The target, translation initiation factor IF-1, poses a problem of mixed chemistry. Its site sets hydrophobic and aromatic side chains beside charged ones, so a binder must cover greasy surface without burying charges unpaired. Here an 87-residue helical minibinder faces that site. All structures and binding outcomes are computed, not measured, and may be mistaken.

Target sequence: MSQNKDLERTGIVVESLPNIMFRVKLEPVSGQEEGEEILTYLSGKMRLHRIRVLVGDKVLLELEPYGGKARIIKRL

Starting binder: MSEEEEEEERREIDYYFRLFDDVFWAVMTSKSAKVAKKLAKRLIKYVRKQEIKAEEVREQYALTLAEFRRRIRQIEREERRRRRESQ

A model of the two together, with the target as the first chain:
């Protein structure tokens, strides 16, 4: 079974925060004028490979169901 | 490696990376050095009981522990500063 694509979203990094966290503005889905801003962190895989994420970068996120946290899994 | 061995290794990697990320989030958002240390110690005790085969998991574990040490020192400095400001 392939990964659930409904839990993957894209967004733009709008703020770098302490402790390897980032505020990301989600790209709006169909029917929305603007995406929300959410708190995210770099995945362990990205940290292991020393991938840097900067304000303005487009990123792929893996969201948690019902949760307010999201994991950055790829820099686009 | 056989296809079964590759799938088992992928499952092990997926499992531990998610576990380490969950604890990472808890430690990084903690405002208490005592709580952060407790979370780190709990992960260490759990991992010691496991037979981890994938080297990538062991590498991520070492990185995660280094990140915890750095974060805990940061919290301890912040706690010392707050105590001085309250005197």
């Amino acid at each position: 079974m392939s990964q659930n694509k409904d839990l993957e979203r894209t967004g733009i990094v709008v703020e770098s925060l302490p402790n390897i966290m980032f505020r990301v503005k989600l790209e709006p889905v169909s029917g929305q004028e603007e995406g929300e801003e959410i708190l995210t962190y770099l995945s362990g895989k990205m940290r292991l490979h020393r991938i840097r994420v900067l304000v303005g970068d487009k990123v792929l996120l893996e969201l948690e169901p019902y949760g307010g946290k999201a994991r950055i899994i790829k820099r686009l | 490696m056989s296809e079964e061995e590759e799938e088992e290794e992928r499952r092990e990697i997926d499992y531990y990376f998610r576990l380490f990320d969950d604890v990472f989030w808890a430690v990084m958002t903690s405002k208490s050095a005592k709580v952060a240390k407790k979370l780190a110690k709990r992960l260490i005790k759990y991992v010691r009981k496991q037979e981890i085969k994938a080297e990538e998991v062991r590498e991520q574990y070492a990185l995660t522990l280094a990140e915890f040490r750095r974060r805990i020192r940061q919290i301890e400095r912040e706690e010392r500063r707050r105590r001085r400001e309250s005197q």

On the binder's first helix, F24 and W25 lie against target Y41 and its neighbours, while D21 forms salt bridges with target R47 and R71. On the third helix, L63 and E67 also meet target R47. Each round makes replacements in the binder and compares the variant with the reference, the best design so far.

## Round 1

Problem: Is there any binding benefit from R18->F, M28->A and E56->L together?

Solution: None; they are a large predicted liability. Binder R18 forms a salt bridge with target E62, M28 rests on target N19, and E56 grazes target K45, L48 and H49. The variant has no reliable docked position. Losing the charge pair or shortening M28 could each contribute.

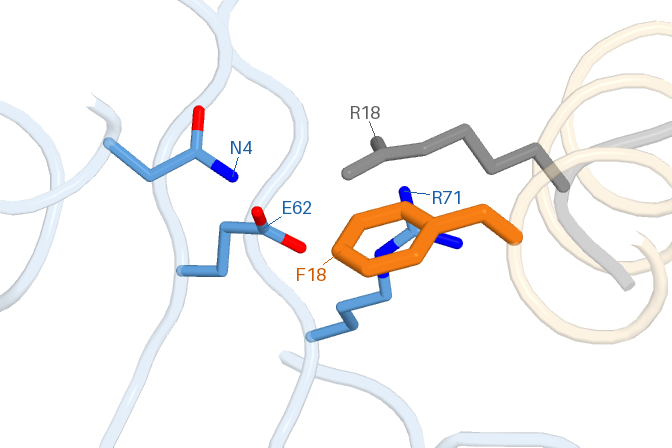
R18->F near target E62 and R71, with the old side chain gray, the new one orange and target residues blue. Dashes in these pictures mark polar contacts in a single prediction; the description keeps to bonds found in a majority of the models.

## Round 2

Problem: With T29->N, E56->K and L63->I, would the binder hold the target more firmly?

Solution: No, much less firmly, by prediction. Binder T29 brushes target M21, and L63 lies against target R47 and L48. Lysine at 56 might repel target K45, and isoleucine's branching might fit poorly, but no convincing complex emerges to tell the causes apart.

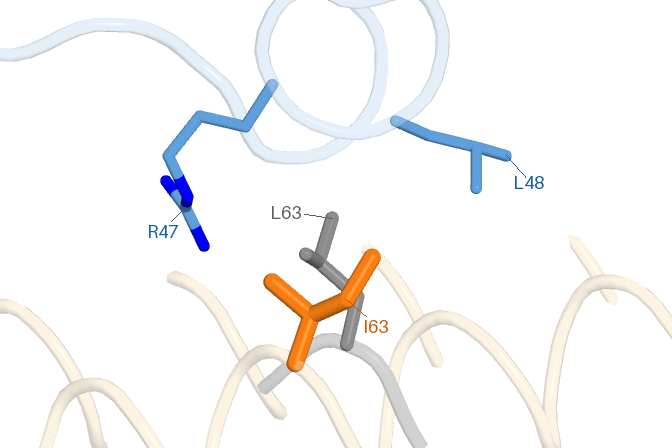
L63->I beside target R47 and L48.

## Round 3

Problem: Would the M28->K variant outcompete the reference for the target?

Solution: No, it is predicted to lose badly. Binder M28 contacts target N19, next to the hydrophobic I20 and M21. Lysine has similar reach but ends in a charge, which this patch may not accommodate. Its placement on the target is uncertain.

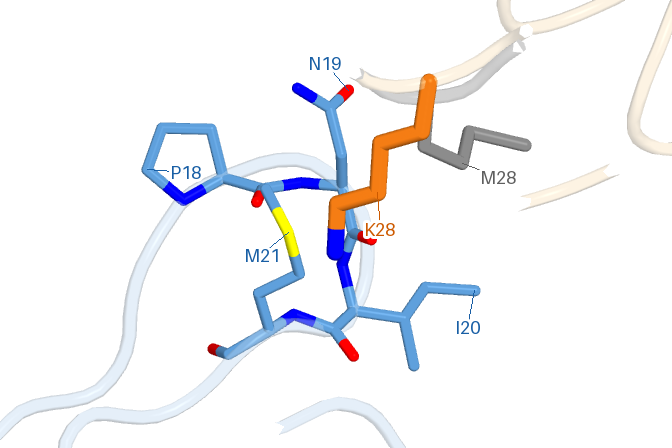
M28->K laid onto the earlier pose, near target N19, I20 and M21.

## Round 4

Problem: Does binding get worse or better with L63->Y?

Solution: Worse, the prediction says. Leucine touches both target R47 and L48, whereas tyrosine keeps only R47. Its long ring may be too large to settle against both.

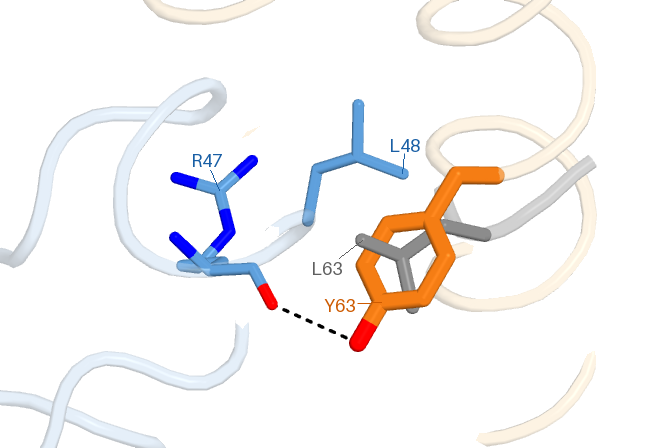
L63->Y beside target R47 and L48.

## Round 5

Problem: Do Q60->R, L63->H and E67->A bring any binding benefit?

Solution: No, a heavy predicted cost, with no trustworthy pose. In the reference, binder Q60 sits on target G44, L63 on R47 and L48, and E67 pairs with R47. Removing an acid and adding arginine near this basic surface is a plausible cause, though no single replacement can be blamed.

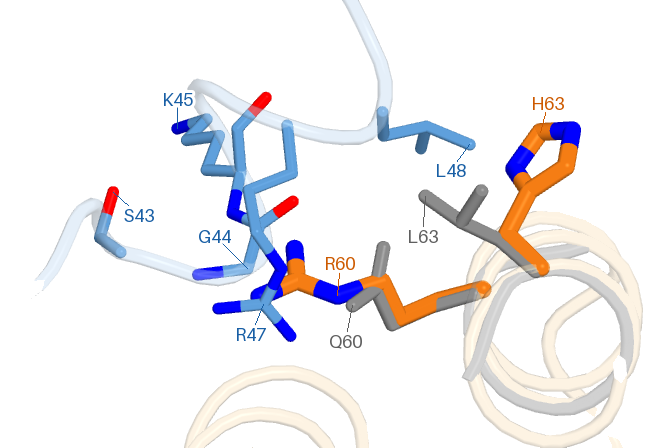
Q60->R and L63->H laid onto the earlier pose, near target G44, K45, R47 and L48.

## Round 6

Problem: Would E67->I give the binder a firmer hold?

Solution: No, the modelled hold is weaker. Glutamate lies along target R47 and pairs with its charge; isoleucine only skims R47 and I20. Binder L63 also loses target L48. Binder Q60 gains a hydrogen bond to the target G44 backbone, apparently too little to compensate.

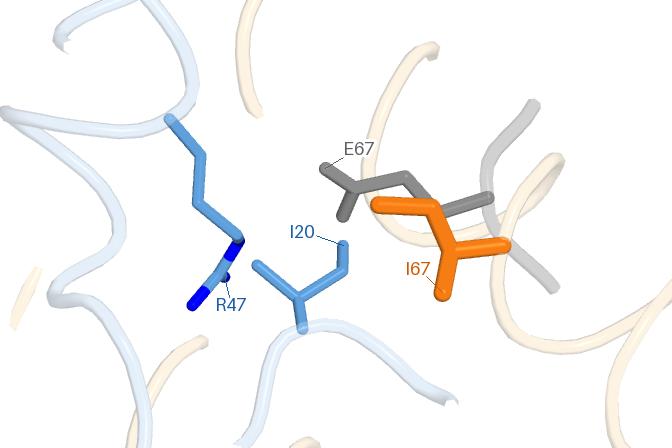
E67->I near target I20 and R47.

## Round 7

Problem: Would a variant with E4->A, F24->W and W25->F outcompete the reference?

Solution: Yes, it is predicted to, and it becomes the reference. Tryptophan at 24 keeps target Y41 and R47 and adds I20. Phenylalanine at 25 retains tryptophan's partners, target M21, L39, Y41 and K69. Position 4 has no steady contact. Binder F17 loses target G44, and D22 loses its salt bridge to target K69. The rings may fit better, but credit belongs to the set.

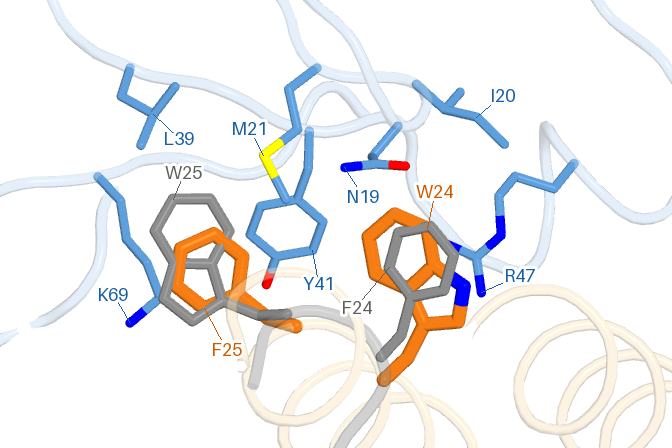
F24->W and W25->F among target I20, M21, L39, Y41, R47 and K69.

## Round 8

Problem: Is binding better or worse with R71->Y in the binder's third helix?

Solution: Most likely neither, by prediction, so the reference stays. Arginine grazes target N19, and tyrosine rests against it more fully. The closer contact seems to add little.

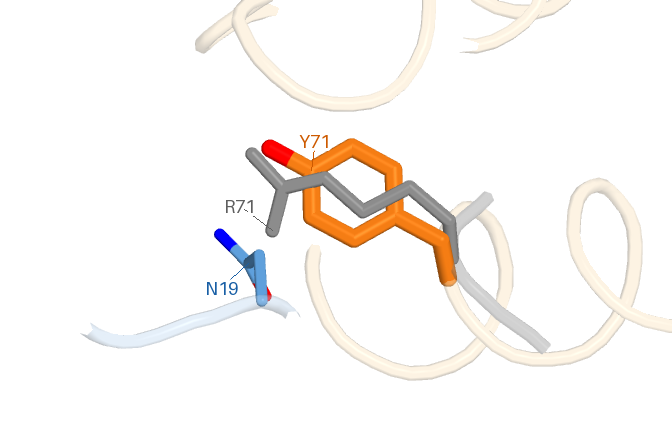
Binder R71->Y beside target N19.

## Round 9

Problem: Any binding benefit from the reversal W24->F?

Solution: No predicted benefit and no harm, so W24 stays. Phenylalanine gives up target I20 but keeps Y41 and R47, while binder F17 regains target G44. Either ring seems to serve, suggesting that round 7's gain owes more to W25->F or E4->A.

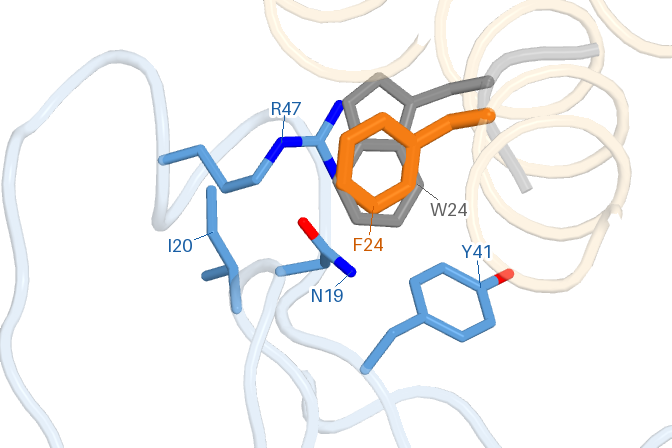
W24->F near target I20, Y41 and R47.

## Round 10

Problem: If the binder carried L63->H, would it hold on more firmly?

Solution: Yes, more firmly in the model, and H63 joins the reference. Histidine touches target R47 and L48 just as leucine does, so the contacts alone do not explain the gain. A compact polar ring may suit this partly charged spot, retaining the L48 contact that tyrosine loses. The result also suggests that histidine is not what sinks round 5.

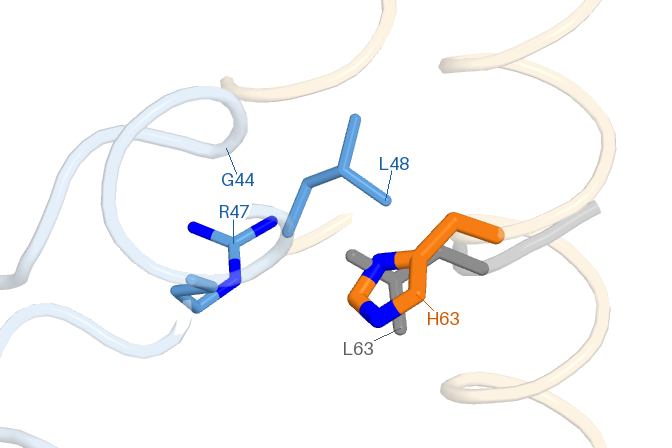
L63->H near target G44, R47 and L48.

## Round 11

Problem: Could the E67->D variant outcompete the reference?

Solution: No, it is expected to lose by a wide margin. Aspartate keeps the salt bridge with target R47 but, one carbon shorter, no longer lies along that side chain. Together with round 6, this suggests that position 67 needs both charge and reach.

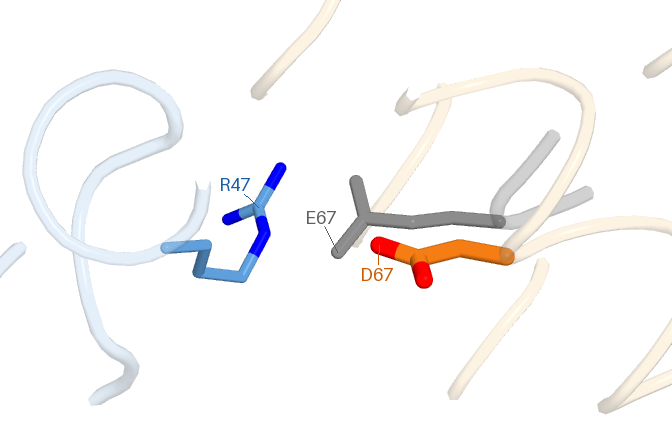
E67->D beside target R47.

## Round 12

Problem: Which way does binding go with E9->N, F17->G and A40->M?

Solution: It improves, by prediction, and all three enter the reference. Binder F17 rests on target K45, whereas glycine only brushes target R71. Binder Q60 loses its packing and backbone hydrogen bond with target G44. Positions 9 and 40, the latter on the second helix, have no steady target contact before or after. These changes do not explain the gain; the helices may settle differently.

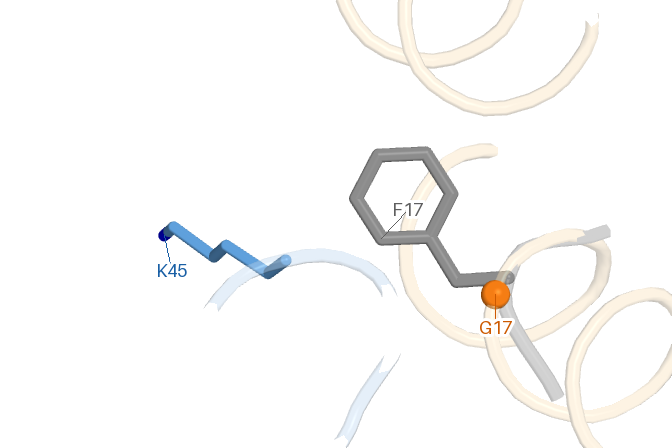
F17->G near target K45.

## Round 13

Problem: Is anything gained from Q60->D, E67->Q and R71->Q?

Solution: No, the predicted loss is large, and docking becomes uncertain. Binder Q60 only grazes target K45 and L48, as binder R71 does target N19. The likeliest suspect is glutamine at 67, which keeps glutamate's length but cannot form its salt bridge with target R47.

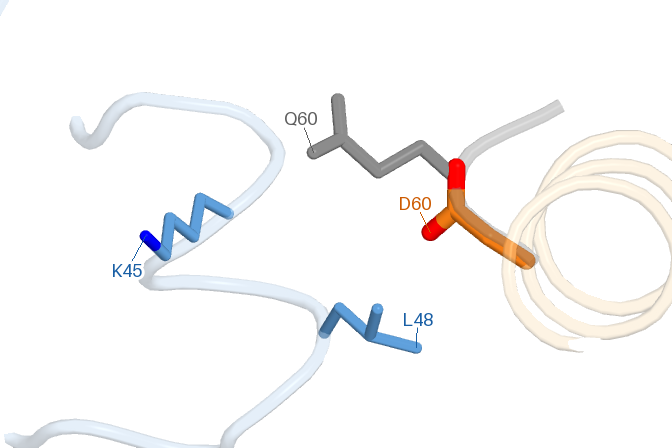
Q60->D laid onto the earlier pose, near target K45 and L48.

## Round 14

Problem: Would R18->I, D22->N and Q60->M tighten the binder's grip?

Solution: No, the computed grip is far weaker, with no dependable pose. Neutralizing binder D22 should ease repulsion from target E64, and Q60 has little contact to lose. Isoleucine at 18, however, forfeits the salt bridge with target E62. That loss, shared with round 1, may matter, though neither round isolates it.

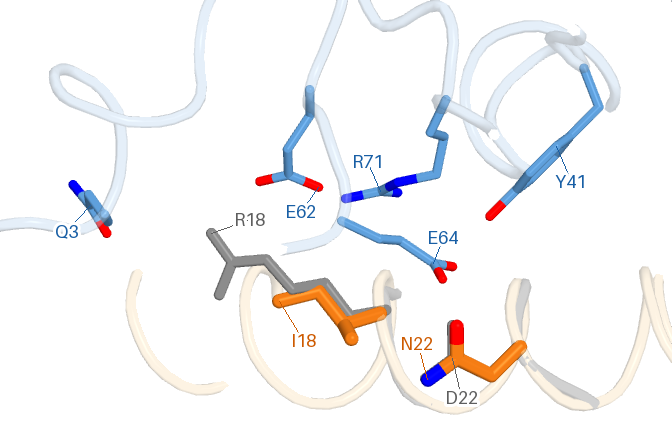
R18->I and D22->N laid onto the earlier pose, near target Y41, E62, E64 and R71.

## Round 15

Problem: Would a variant with D22->M, E67->K and R71->L beat the reference?

Solution: No, it is predicted to fall far behind and finds no convincing placement. Binder D22 sits near the like-charged target E64, and binder R71 skims target N19. Lysine at 67 puts a positive charge where glutamate pairs with target R47, so repulsion is a reasonable guess.

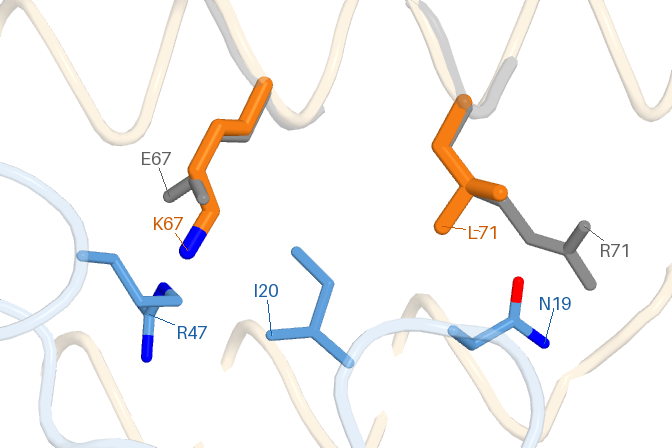
Binder E67->K and R71->L laid onto the earlier pose, near target N19, I20 and R47.

## Round 16

Problem: Does N9->I make binding worse or better?

Solution: Neither, as far as the prediction shows, and N9 stays. Neither side chain touches the target steadily, which fits the indifference to polar or hydrophobic chemistry at this point on the first helix.

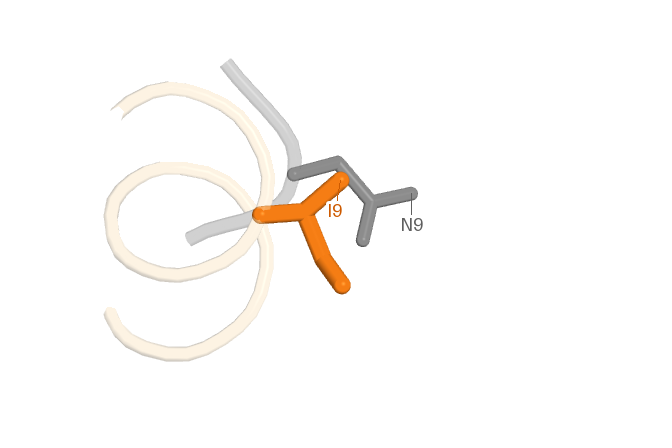
N9->I, with no target residue close enough to draw.

## Round 17

Problem: Any binding benefit from W24->F, Q60->L and H63->I?

Solution: None; the predicted penalty is large. Phenylalanine at 24 keeps target I20, Y41 and R47 but drops M21, which W24 now reaches. Isoleucine at 63 keeps target L48 but drops R47. Binder F25 also loses target M21, and E56 its salt bridge with target K45. New contacts, from L60 to target G44 and from binder M28 and R71 to target N19, apparently cannot compensate. Since W24->F alone is neutral in round 9, suspicion leans toward the other replacements or the combination.

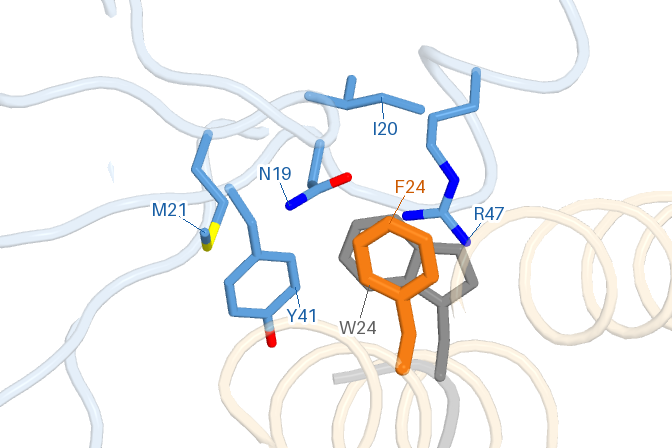
W24->F among target I20, M21, Y41 and R47.

## Round 18

Problem: With M28->N, would the target be held more firmly?

Solution: No, far less firmly in the model, which yields no reliable complex. In this reference, binder M28 rests against target M21. Asparagine is shorter and polar. As lysine also fares badly, the position seems to favor a long, nonpolar side chain.

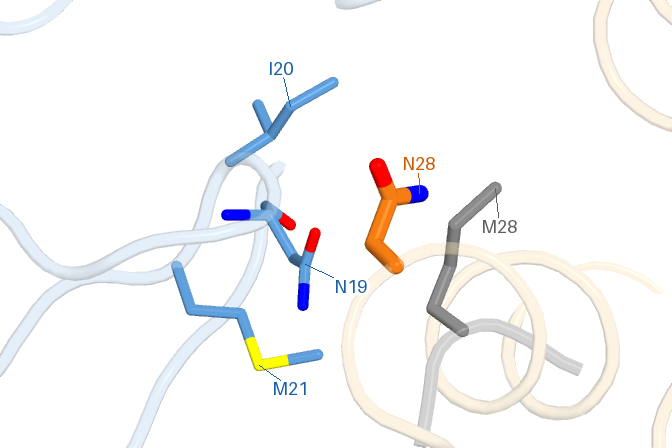
M28->N laid onto the earlier pose, near target N19, I20 and M21.

## Round 19

Problem: Would the variant with R18->Y, D21->Q and H63->Q win out over the reference?

Solution: No, it is expected to lose heavily, and its pose is uncertain. Binder D21 touches target S43, hydrogen-bonds to the G44 backbone and pairs with target R47 and R71; glutamine cannot keep those salt bridges. Binder R18's bridge to target E62 also goes, as does the H63 ring beside target R47 and L48. Any of these losses could contribute.

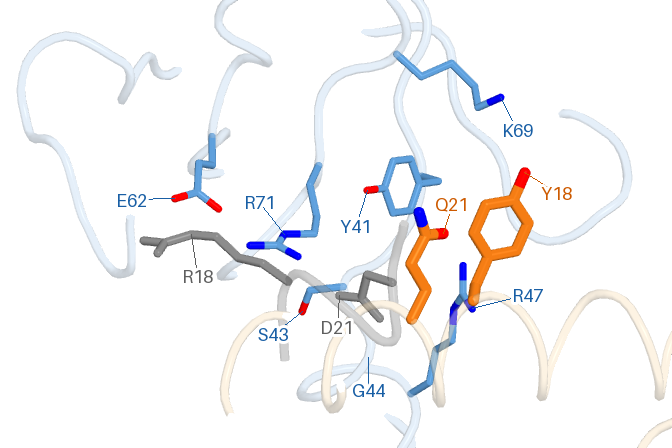
D21->Q and R18->Y near target S43, G44, R47, E62 and R71.

## What the predictions favor

The best design is the reference from round 12, carrying E4->A, E9->N, F17->G, F24->W, W25->F, A40->M and L63->H. It is predicted to bind far better than the start, with a confidently modelled interface.

Final binder: MSEAEEEENRREIDYYGRLFDDVWFAVMTSKSAKVAKKLMKRLIKYVRKQEIKAEEVREQYAHTLAEFRRRIRQIEREERRRRRESQ

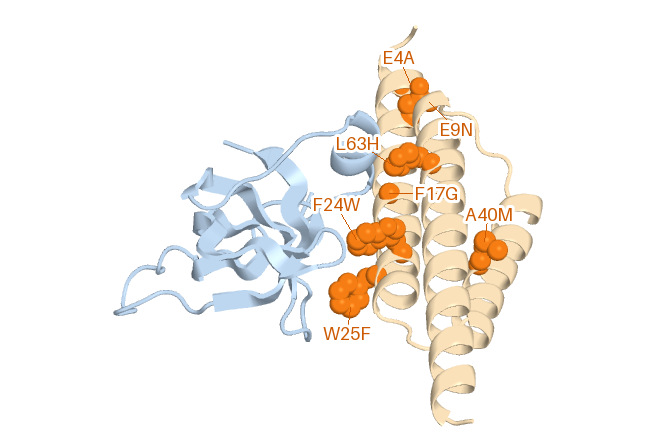
The final complex, with the target pale blue, the binder pale orange and side chains that differ from the start as orange spheres.

The predictions favor aromatic rings at binder positions 24 and 25, covering target Y41 and the hydrophobic residues around it. Beside them, methionine at 28 lies on target M21, with T29 alongside; lysine and asparagine at 28 are best avoided.

Target R47 is the hub of the charged side. It is best met by glutamate at binder 67, where a shorter acid or a hydrophobic residue does worse, and by histidine at 63, which also reaches target L48. Tyrosine at 63 is disfavored. Binder D21, pairing with target R47 and R71, and binder R18, pairing with target E62, look worth keeping, although both are replaced only in combinations. The same caution applies to binder E56, which pairs with target K45.

Binder positions 9 and 71 tolerate the single replacements tried, and 17 can do without its ring in the final combination. Overall, the predictions favor keeping the hydrophobic patch covered and the target's arginines paired with acids long enough to reach them.